A binder for this site has to settle on a surface that is both acidic and greasy. Glutamates and aspartates line a group of helices and the loops beside them, while tyrosine, leucine and histidine side chains sit among the acids. Positive charge on the binder is an obvious match for the acids, but the less polar patches between them need neighbours of their own, and a side chain that suits one may not suit the other. The target is a MafI family immunity protein from unclassified *Pseudomonas*, and the binder is a 90-residue minibinder. Everything reported here, structures and binding outcomes alike, is computed, and nothing has been measured.

Target sequence: MHHRNKDLRADFIEVLDEVSTLMSMAYEQLGPVPEDHALAQAGLENGREAVLDYVDHNEASLAFEHLLYMIDEPPLVISKKCRVVLARIATTLEMPFNE

Starting binder sequence: MTARERSKRRAERFIIKAYEYFENEGKSDEEIIKLLQRLVRELFPDRRDREKLKAFAEKIRRLKVSPDREKAKEILDLLYDIYLNKFILQ

Computed backbone of the complex, before any changes:
Amino acid sequence: MHHRNKDLRADFIEVLDEVSTLMSMAYEQLGPVPEDHALAQAGLENGREAVLDYVDHNEASLAFEHLLYMIDEPPLVISKKCRVVLARIATTLEMPFNE
Amino acid sequence: MTARERSKRRAERFIIKAYEYFENEGKSDEEIIKLLQRLVRELFPDRRDREKLKAFAEKIRRLKVSPDREKAKEILDLLYDIYLNKFILQ
């Protein structure tokens, strides 16, 4: 069963909305970011744009892996609803996902 | 400072920390694996690098399943060579 690209993109955006909010809170709580801190990575700071760029250029599997990277690195504590959407993305892409 | 210069600095720091892991006993396999993942993401940041990113991600996944210090060092040496060619030897 495959989502259309529009439906898949919407799922990515739903997760990214929560992840971006949590990421912003992490940056705010930390303040000045030490150079060797996980949050100093460009892939986290620009993560939303990177994920959507992959989705928009037919690299949805890389988008999904980048999204998981954004969740795991700080780490972020995402909602159950967000986990359900992630599982749906993984199913659409035929990729493994274990919470 | 430019995005390229920031990326170079981060990659350099991850490389230094990763080689220090191999100079010191008692460091965890989790620490080196995280440094390698961070280094891969710094070296292959966009779509034009996607095939290299996929290849190194697979190497690191295998390392997570079956930790191997000598394999980790081989991966680090490959990534260091890429760092040199990308940022130093141009």
């Amino acid at each position: 069963m495959h989502h259309r690209n529009k439906d898949l993109r919407a799922d990515f955006i739903e997760v990214l909305d929560e992840v971006s909010t949590l990421m912003s809170m992490a940056y705010e709580q930390l303040g000045p970011v030490p150079e060797d801190h996980a949050l100093a990575q460009a892939g986290l700071e620009n993560g939303r744009e990177a994920v959507l760029d992959y989705v928009d250029h037919n690299e949805a599997s890389l988008a999904f892996e980048h999204l998981l990277y954004m969740i795991d690195e700080p780490p972020l504590v995402i909602s159950k609803k967000c986990r359900v959407v992630l599982a749906r993305i993984a199913t659409t892409l035929e990729m493994p996902f274990n919470e | 400072m430019t995005a390229r210069e920031r990326s170079k600095r981060r990659a350099e720091r991850f490389i230094i920390k990763a080689y220090e892991y191999f100079e010191n006993e008692g460091k965890s396999d989790e620490e080196i694996i995280k440094l390698l993942q961070r280094l891969v993401r710094e070296l292959f940041p966009d779509r034009r690098d996607r095939e290299k990113l996929k290849a190194f991600a697979e190497k690191i996944r295998r390392l997570k399943v079956s930790p191997d210090r000598e394999k980790a060092k081989e991966i680090l040496d490959l990534l260091y060579d890429i760092y040199l060619n990308k940022f130093i030897l141009q």

In the starting model, three binder helices face the target. On helix 1, Arg9 and Arg13 form salt bridges with target Glu35, Lys17 pairs with Asp36, Arg10 hydrogen-bonds to the backbone of Ala40, and Phe14 lies against Gln41. On helix 2, Arg38 pairs with Glu73 and Arg41 rests on Tyr69. Arg47, in the loop that follows, reaches Asp53, Tyr54 and His57. On helix 3, Arg50 and Lys54 both pair with Glu59, and Arg61 pairs with Glu65. This design is the first running best.

Trial 1 combines four mutations: Arg10 to Asn, Phe14 to Met, Glu42 to Lys and Leu53 to Ala. The set is far inferior by the score, and the running best stays. Before the change, Arg10 holds the Ala40 backbone and covers Ala40, Gln41 and Ala42, Phe14 contacts Gln41, Glu42 only grazes Gln41 and Ala42, and Leu53 sits at the margin of Tyr54 and Leu62. Afterwards the model finds no placement it can trust, so there are no new contacts to read. Asn10 is shorter and uncharged, and Ala53 offers less greasy surface, so either could plausibly hurt, but four simultaneous mutations cannot be separated.

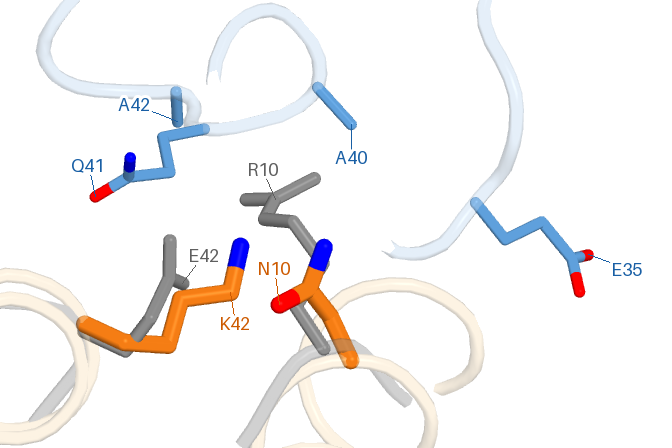
Arg10 to Asn and Glu42 to Lys, with the old side chains in gray, the new ones in orange and target residues Glu35, Ala40, Gln41 and Ala42 in blue; the variant is laid onto the earlier design's pose. Throughout, dashed lines are the polar contacts of just the one model drawn; only those that persist from model to model count as bonds in the text.

Trial 2 replaces four arginines in the running best: Arg13 to Pro, Arg38 to Asn, Arg41 to Ala and Arg47 to Asn. A large predicted loss follows, and nothing is carried forward. The original side chains pair with Glu35 (Arg13), Glu73 (Arg38) and Asp53 (Arg47), while Arg41 covers Tyr69 and Arg47 also touches Tyr54 and hydrogen-bonds to His57. The variant has no reliable pose to compare. The likely cause is the removal of four positive charges from a binder facing an acidic surface, though proline in the middle of a helix may add damage of its own. The trial does not say which position matters most.

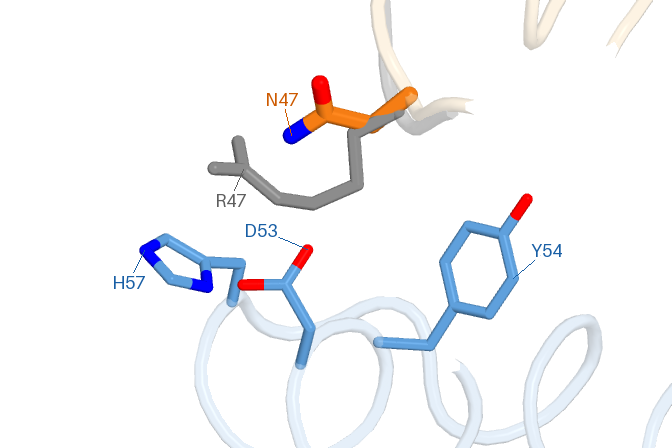
Arg47 to Asn beside target residues Asp53, Tyr54 and His57, with the variant laid onto the earlier design's pose.

Trial 3 makes one mutation, Arg41 to Gly, in the middle of helix 2. By the score it is far inferior, so Arg41 remains. The arginine lies along the ring of target Tyr69; glycine has no side chain to put there, and the predicted complex loses its definition. The missing side chain is a probable reason, but glycine also loosens helices, so this result alone cannot tell a lost contact from a weakened helix.

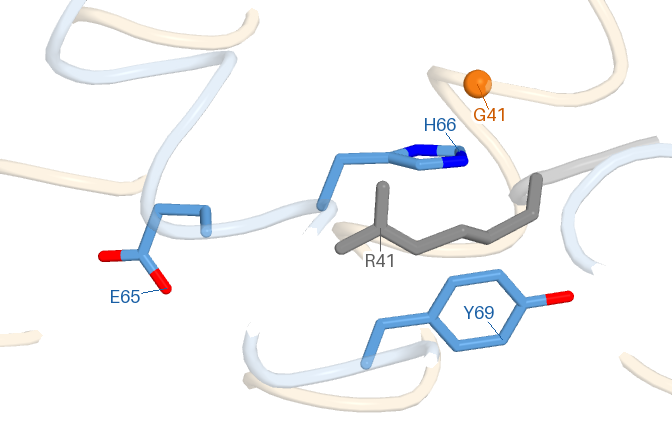
Arg41 to Gly, shown with target residues Glu65, His66 and Tyr69.

In trial 4 the mutation is Arg13 to Glu, on helix 1. The variant is far inferior to the running best, which is kept. Arg13 packs against target Glu35 and forms a salt bridge with it, and Asp36 is the next residue along. Glutamate reverses the charge, and no dependable pose remains. Repulsion between like charges is the simplest inference: an attraction at this spot becomes acid facing acid.

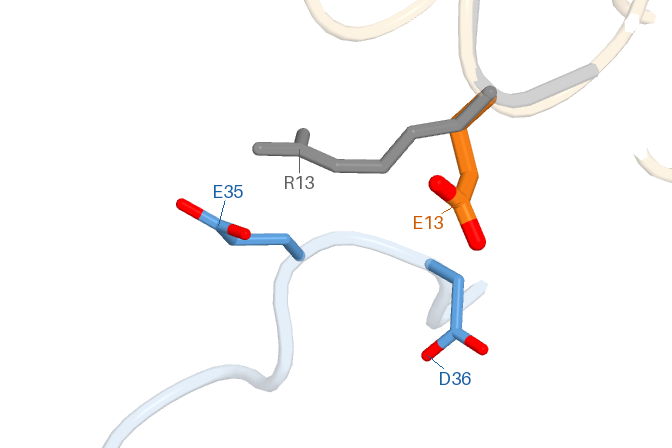
Arg13 to Glu near target residues Glu35 and Asp36, with the variant laid onto the earlier design's pose.

Trial 5 turns to helix 3 with Lys54 to Arg. The score is essentially unchanged, and the running best keeps its lysine. Lys54 pairs with target Glu59 and lies against Leu62, and Arg54 does both as well. The two side chains share a positive charge and a long, partly greasy stem, which probably explains why they are interchangeable here. The one recorded difference lies elsewhere, where Arg10 loses its contact with Ala42, with no visible consequence for the score.

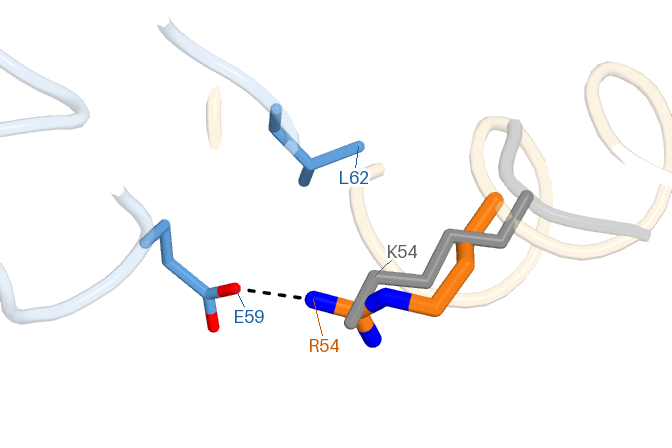
Lys54 to Arg, shown with target residues Glu59 and Leu62.

Trial 6 returns to position 41 with Arg41 to Glu. This is another large predicted loss, and the arginine stays. The starting contact is again the one with Tyr69, and again no trustworthy interface replaces it. Unlike glycine, glutamate is comfortable in a helix, so a loosened helix is a less likely explanation this time. A negative charge placed close to target Glu65 is a more plausible one.

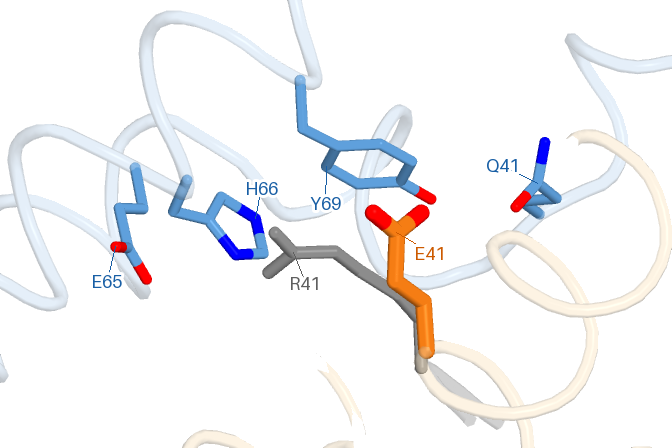
Arg41 to Glu near target residues Gln41, Glu65, His66 and Tyr69, with the variant laid onto the earlier design's pose.

Trial 7 changes the neighbouring residue, Glu42 to Asn, also on helix 2. The variant is superior by the score and becomes the running best. Glu42 only skims target Gln41 and Ala42, whereas Asn42 packs against Gln41 and hydrogen-bonds to it. There is a cost on helix 1, where Arg10 gives up its hydrogen bond to the Ala40 backbone and its packing on Ala40. A neutral amide is a natural partner for glutamine, and the mutation also takes a negative charge away from an acidic surface; either could underlie the gain.

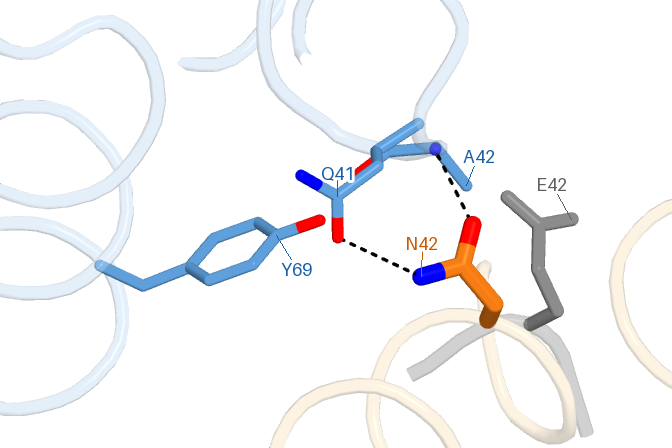
Glu42 to Asn, shown with target residues Gln41, Ala42 and Tyr69.

Trial 8 tests Arg41 to Tyr in the new running best. It is far inferior, and the background is unchanged. Arg41 now does two things in the model: it forms a salt bridge with target Glu65 and packs on Tyr69. Tyrosine could in principle keep company with another aromatic ring, but it has no charge to offer Glu65, and the complex is no longer predicted with any confidence. Losing that charge is the likeliest reason.

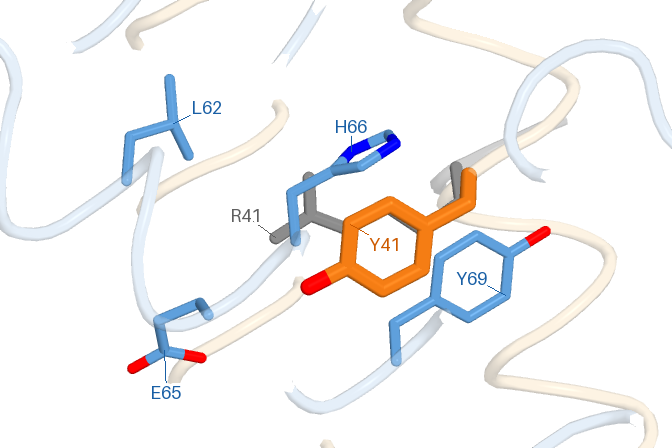
Arg41 to Tyr, shown with target residues Leu62, Glu65, His66 and Tyr69.

Trial 9 introduces a positive charge on helix 3 with Leu53 to Lys. The prediction is much worse, and Leu53 is retained. The leucine packs against target Leu62, one greasy side chain on another. Lysine brings a charge to that contact, and the model cannot place the variant securely. The mismatch in polarity is a reasonable explanation, and it suggests that extra positive charge does not help everywhere on this site.

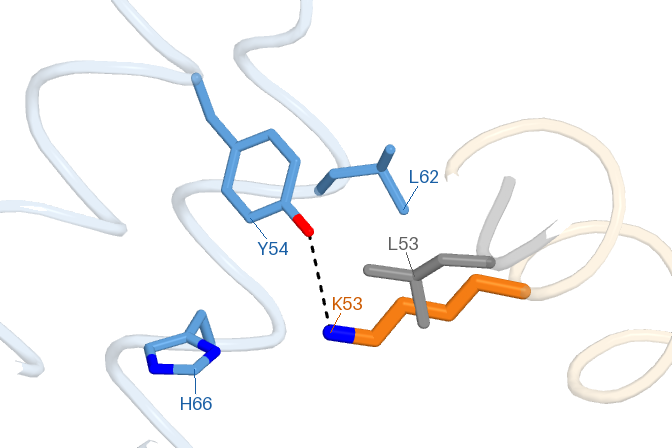
Leu53 to Lys, shown with target residues Tyr54, Leu62 and His66.

Trial 10 groups Arg10 to Val, Arg41 to Lys, Arg50 to Glu and Arg61 to Pro. Together they are far inferior by the score, and none is kept. In the running best, Arg10 touches Ala42, Arg41 engages Glu65 and Tyr69, Arg50 packs on Glu59, and Arg61 pairs with Glu65. The variant yields no settled interface. Glu50 would set acid against acid and Pro61 would disturb a helix, so both are suspects, but the trial cannot isolate either. It also leaves open how Val10 or Lys41 would behave alone.

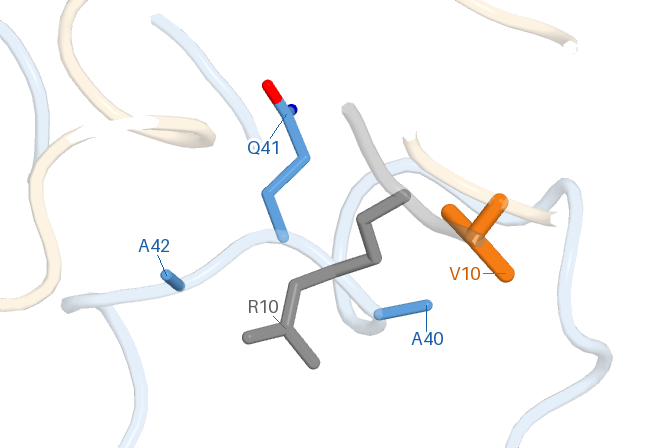
Arg10 to Val near target residues Ala40, Gln41 and Ala42, with the variant laid onto the earlier design's pose.

Trial 11 is a single charge reversal on helix 2, Arg38 to Glu. The result is a large predicted loss, and the running best stands. Arg38 packs on target Gln41 and Glu73 and forms a salt bridge with Glu73. With glutamate there, the model has no firm arrangement to show. As at position 13, the probable reason is that an attraction between opposite charges becomes a repulsion between like ones.

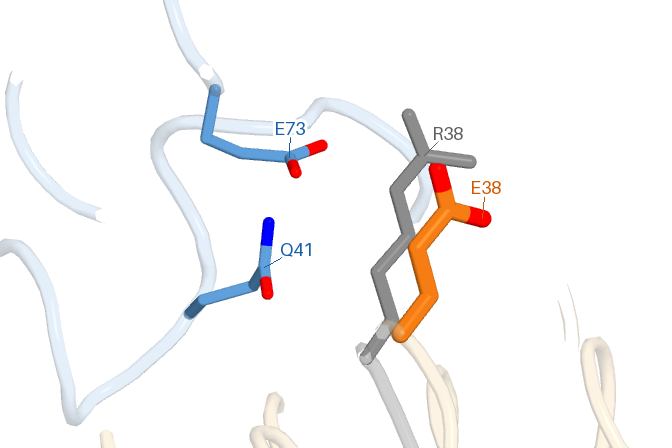
Arg38 to Glu, shown with target residues Gln41 and Glu73.

Trial 12 repeats Arg41 to Glu, this time with Asn42 beside it. The mutation is again far inferior, so Asn42 does not rescue it. Arg41 gives up its salt bridge with Glu65 and its packing on Tyr69, the binder moves to a different pose, and Glu41 makes no lasting contact with the target there. Repulsion from Glu65 would account for the move.

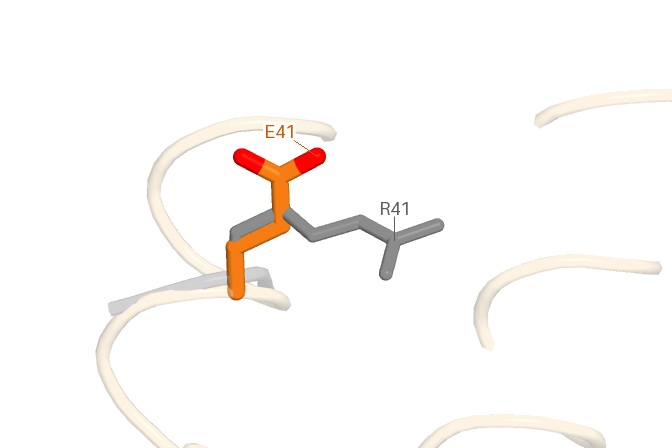
Arg41 to Glu, with the old binder laid onto the new pose; no target residue is close enough to be drawn.

Trial 13 puts a neutral polar side chain at the same position, Arg41 to Asn. This too is far inferior, and Arg41 remains. Asparagine is shorter than arginine and carries no charge, so it cannot replace the salt bridge with Glu65, and the prediction offers no clear pose. The amide that suits position 42 does not suit position 41, one residue away.

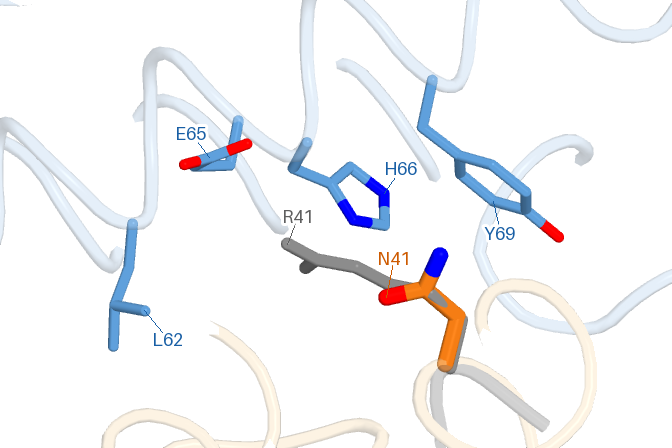
Arg41 to Asn, shown with target residues Leu62, Glu65, His66 and Tyr69.

Trial 14 makes four mutations on helix 1: Ala3 to Gln, Arg6 to Lys, Arg10 to Val and Phe14 to Leu. The set is far superior by the score and becomes the running best. Ala3 and Arg6 start without steady target contacts; Gln3 comes to the edge of Ala42, and Lys6 to the edge of Ala40 and Glu45. Val10 packs on Ala40 and Gln41, where Arg10 had touched only Ala42. Leu14 loses the contact that Phe14 made with Gln41, and on helix 3 Arg61 drops its salt bridge with Glu65. A small greasy valine beside an alanine is a sensible fit, but the gain belongs to the set, and no trial isolates its source.

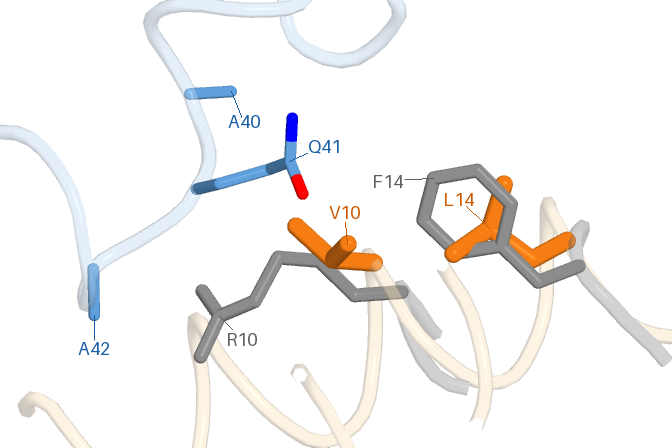
Arg10 to Val and Phe14 to Leu, shown with target residues Ala40, Gln41 and Ala42.

Trial 15 addresses the loop between helices 2 and 3 with Pro45 to Ile. The variant is inferior, a plain loss, and Pro45 stays. The proline only brushes target Tyr54, and Ile45 has no steady contact at all. The larger changes are nearby: Arg47 lets go of Tyr54 and His57, while Arg13 gains packing on Asp36, Arg50 a salt bridge with Asp53, and Leu53 packing on Tyr54. Contacts are therefore exchanged rather than simply lost. Proline is the more rigid residue, so a loosened loop may be the reason, though the contacts do not prove it.

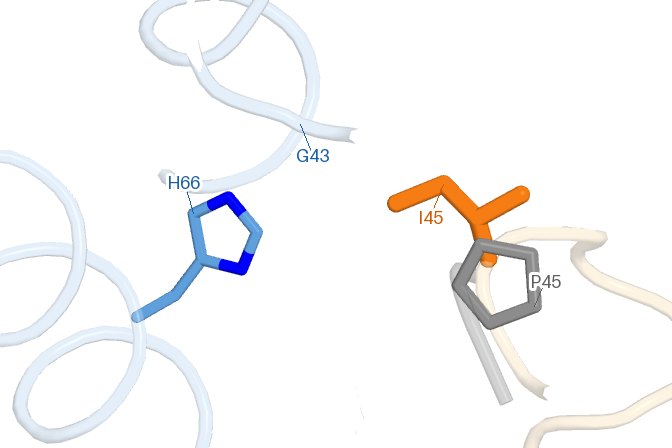
Pro45 to Ile, shown with target residues Gly43 and His66.

Trial 16 changes a helix 2 residue that does not touch the target, Leu35 to Ala. It brings a predicted gain and becomes the running best. Neither side chain has a steady target contact, yet the whole pose shifts. Arg41 adds a hydrogen bond to His66 and packs on it, and Arg13 exchanges its salt bridge with Glu35 for packing on Asp36. Arg47 loses its packing on Tyr54 and its hydrogen bond to His57. The smaller side chain may let the binder settle differently, but the contacts do not establish why the score improves.

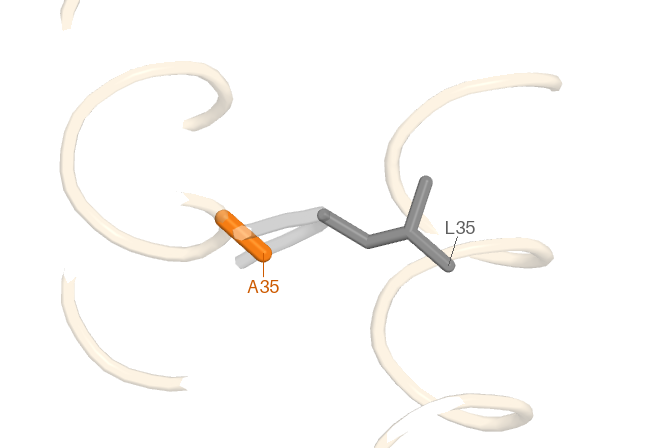
Leu35 to Ala, where no target residue is close enough to be drawn.

The variant from trial 16 is the overall best, and by the score it is far superior to the starting design. It carries Asn42 from trial 7, the four helix 1 mutations from trial 14, and Ala35.

Final binder sequence: MTQREKSKRVAERLIIKAYEYFENEGKSDEEIIKALQRLVRNLFPDRRDREKLKAFAEKIRRLKVSPDREKAKEILDLLYDIYLNKFILQ

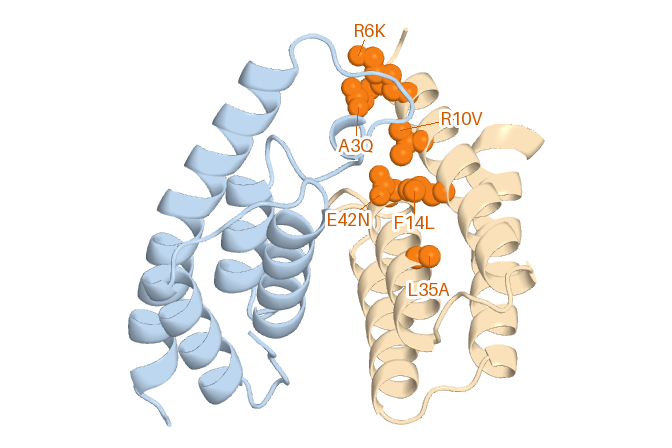
The whole final complex, with the target in pale blue, the binder in pale orange and the side chains that differ from the starting design as orange spheres.

What this target wants from a binder, as far as the predictions go, is positive charge at particular places and not everywhere. Position 41 is the clearest case. In the final model Arg41 reaches Glu65, His66 and Tyr69, and Gly, Glu, Tyr and Asn each bring a large predicted loss when tried alone. Lysine was tested there only within a failing group, so it remains an open question. Positions 13 and 38 also favor arginine over glutamate, facing Glu35 and Asp36 in the first case and Glu73 in the second. Position 54 needs a long, positively charged side chain for Glu59 and Leu62, and lysine and arginine serve about equally well. Arg9, Arg50 and Arg61 pair with Glu35, Asp53 and Glu65 in the final model, but Arg9 was never varied, and the other two were changed only as part of a group.

Between the charges, the predictions favor a closer match in polarity. Position 53 favors leucine over lysine near Tyr54 and Leu62, and position 42 favors asparagine over glutamate near Gln41 and Ala42. Valine at position 10 fits against Ala40 and Gln41 in the best design, though its own share of the gain is unknown. Away from the main contacts, proline is preferred to isoleucine at position 45, and alanine to leucine at position 35. The loop residue Arg47 is harder to judge, because its contacts with Tyr54 and His57 weaken in both a worse variant and a better one. The main things to avoid are acidic side chains facing the target's acids, a charge set against its greasy patch, and any shortening or neutralizing of Arg41.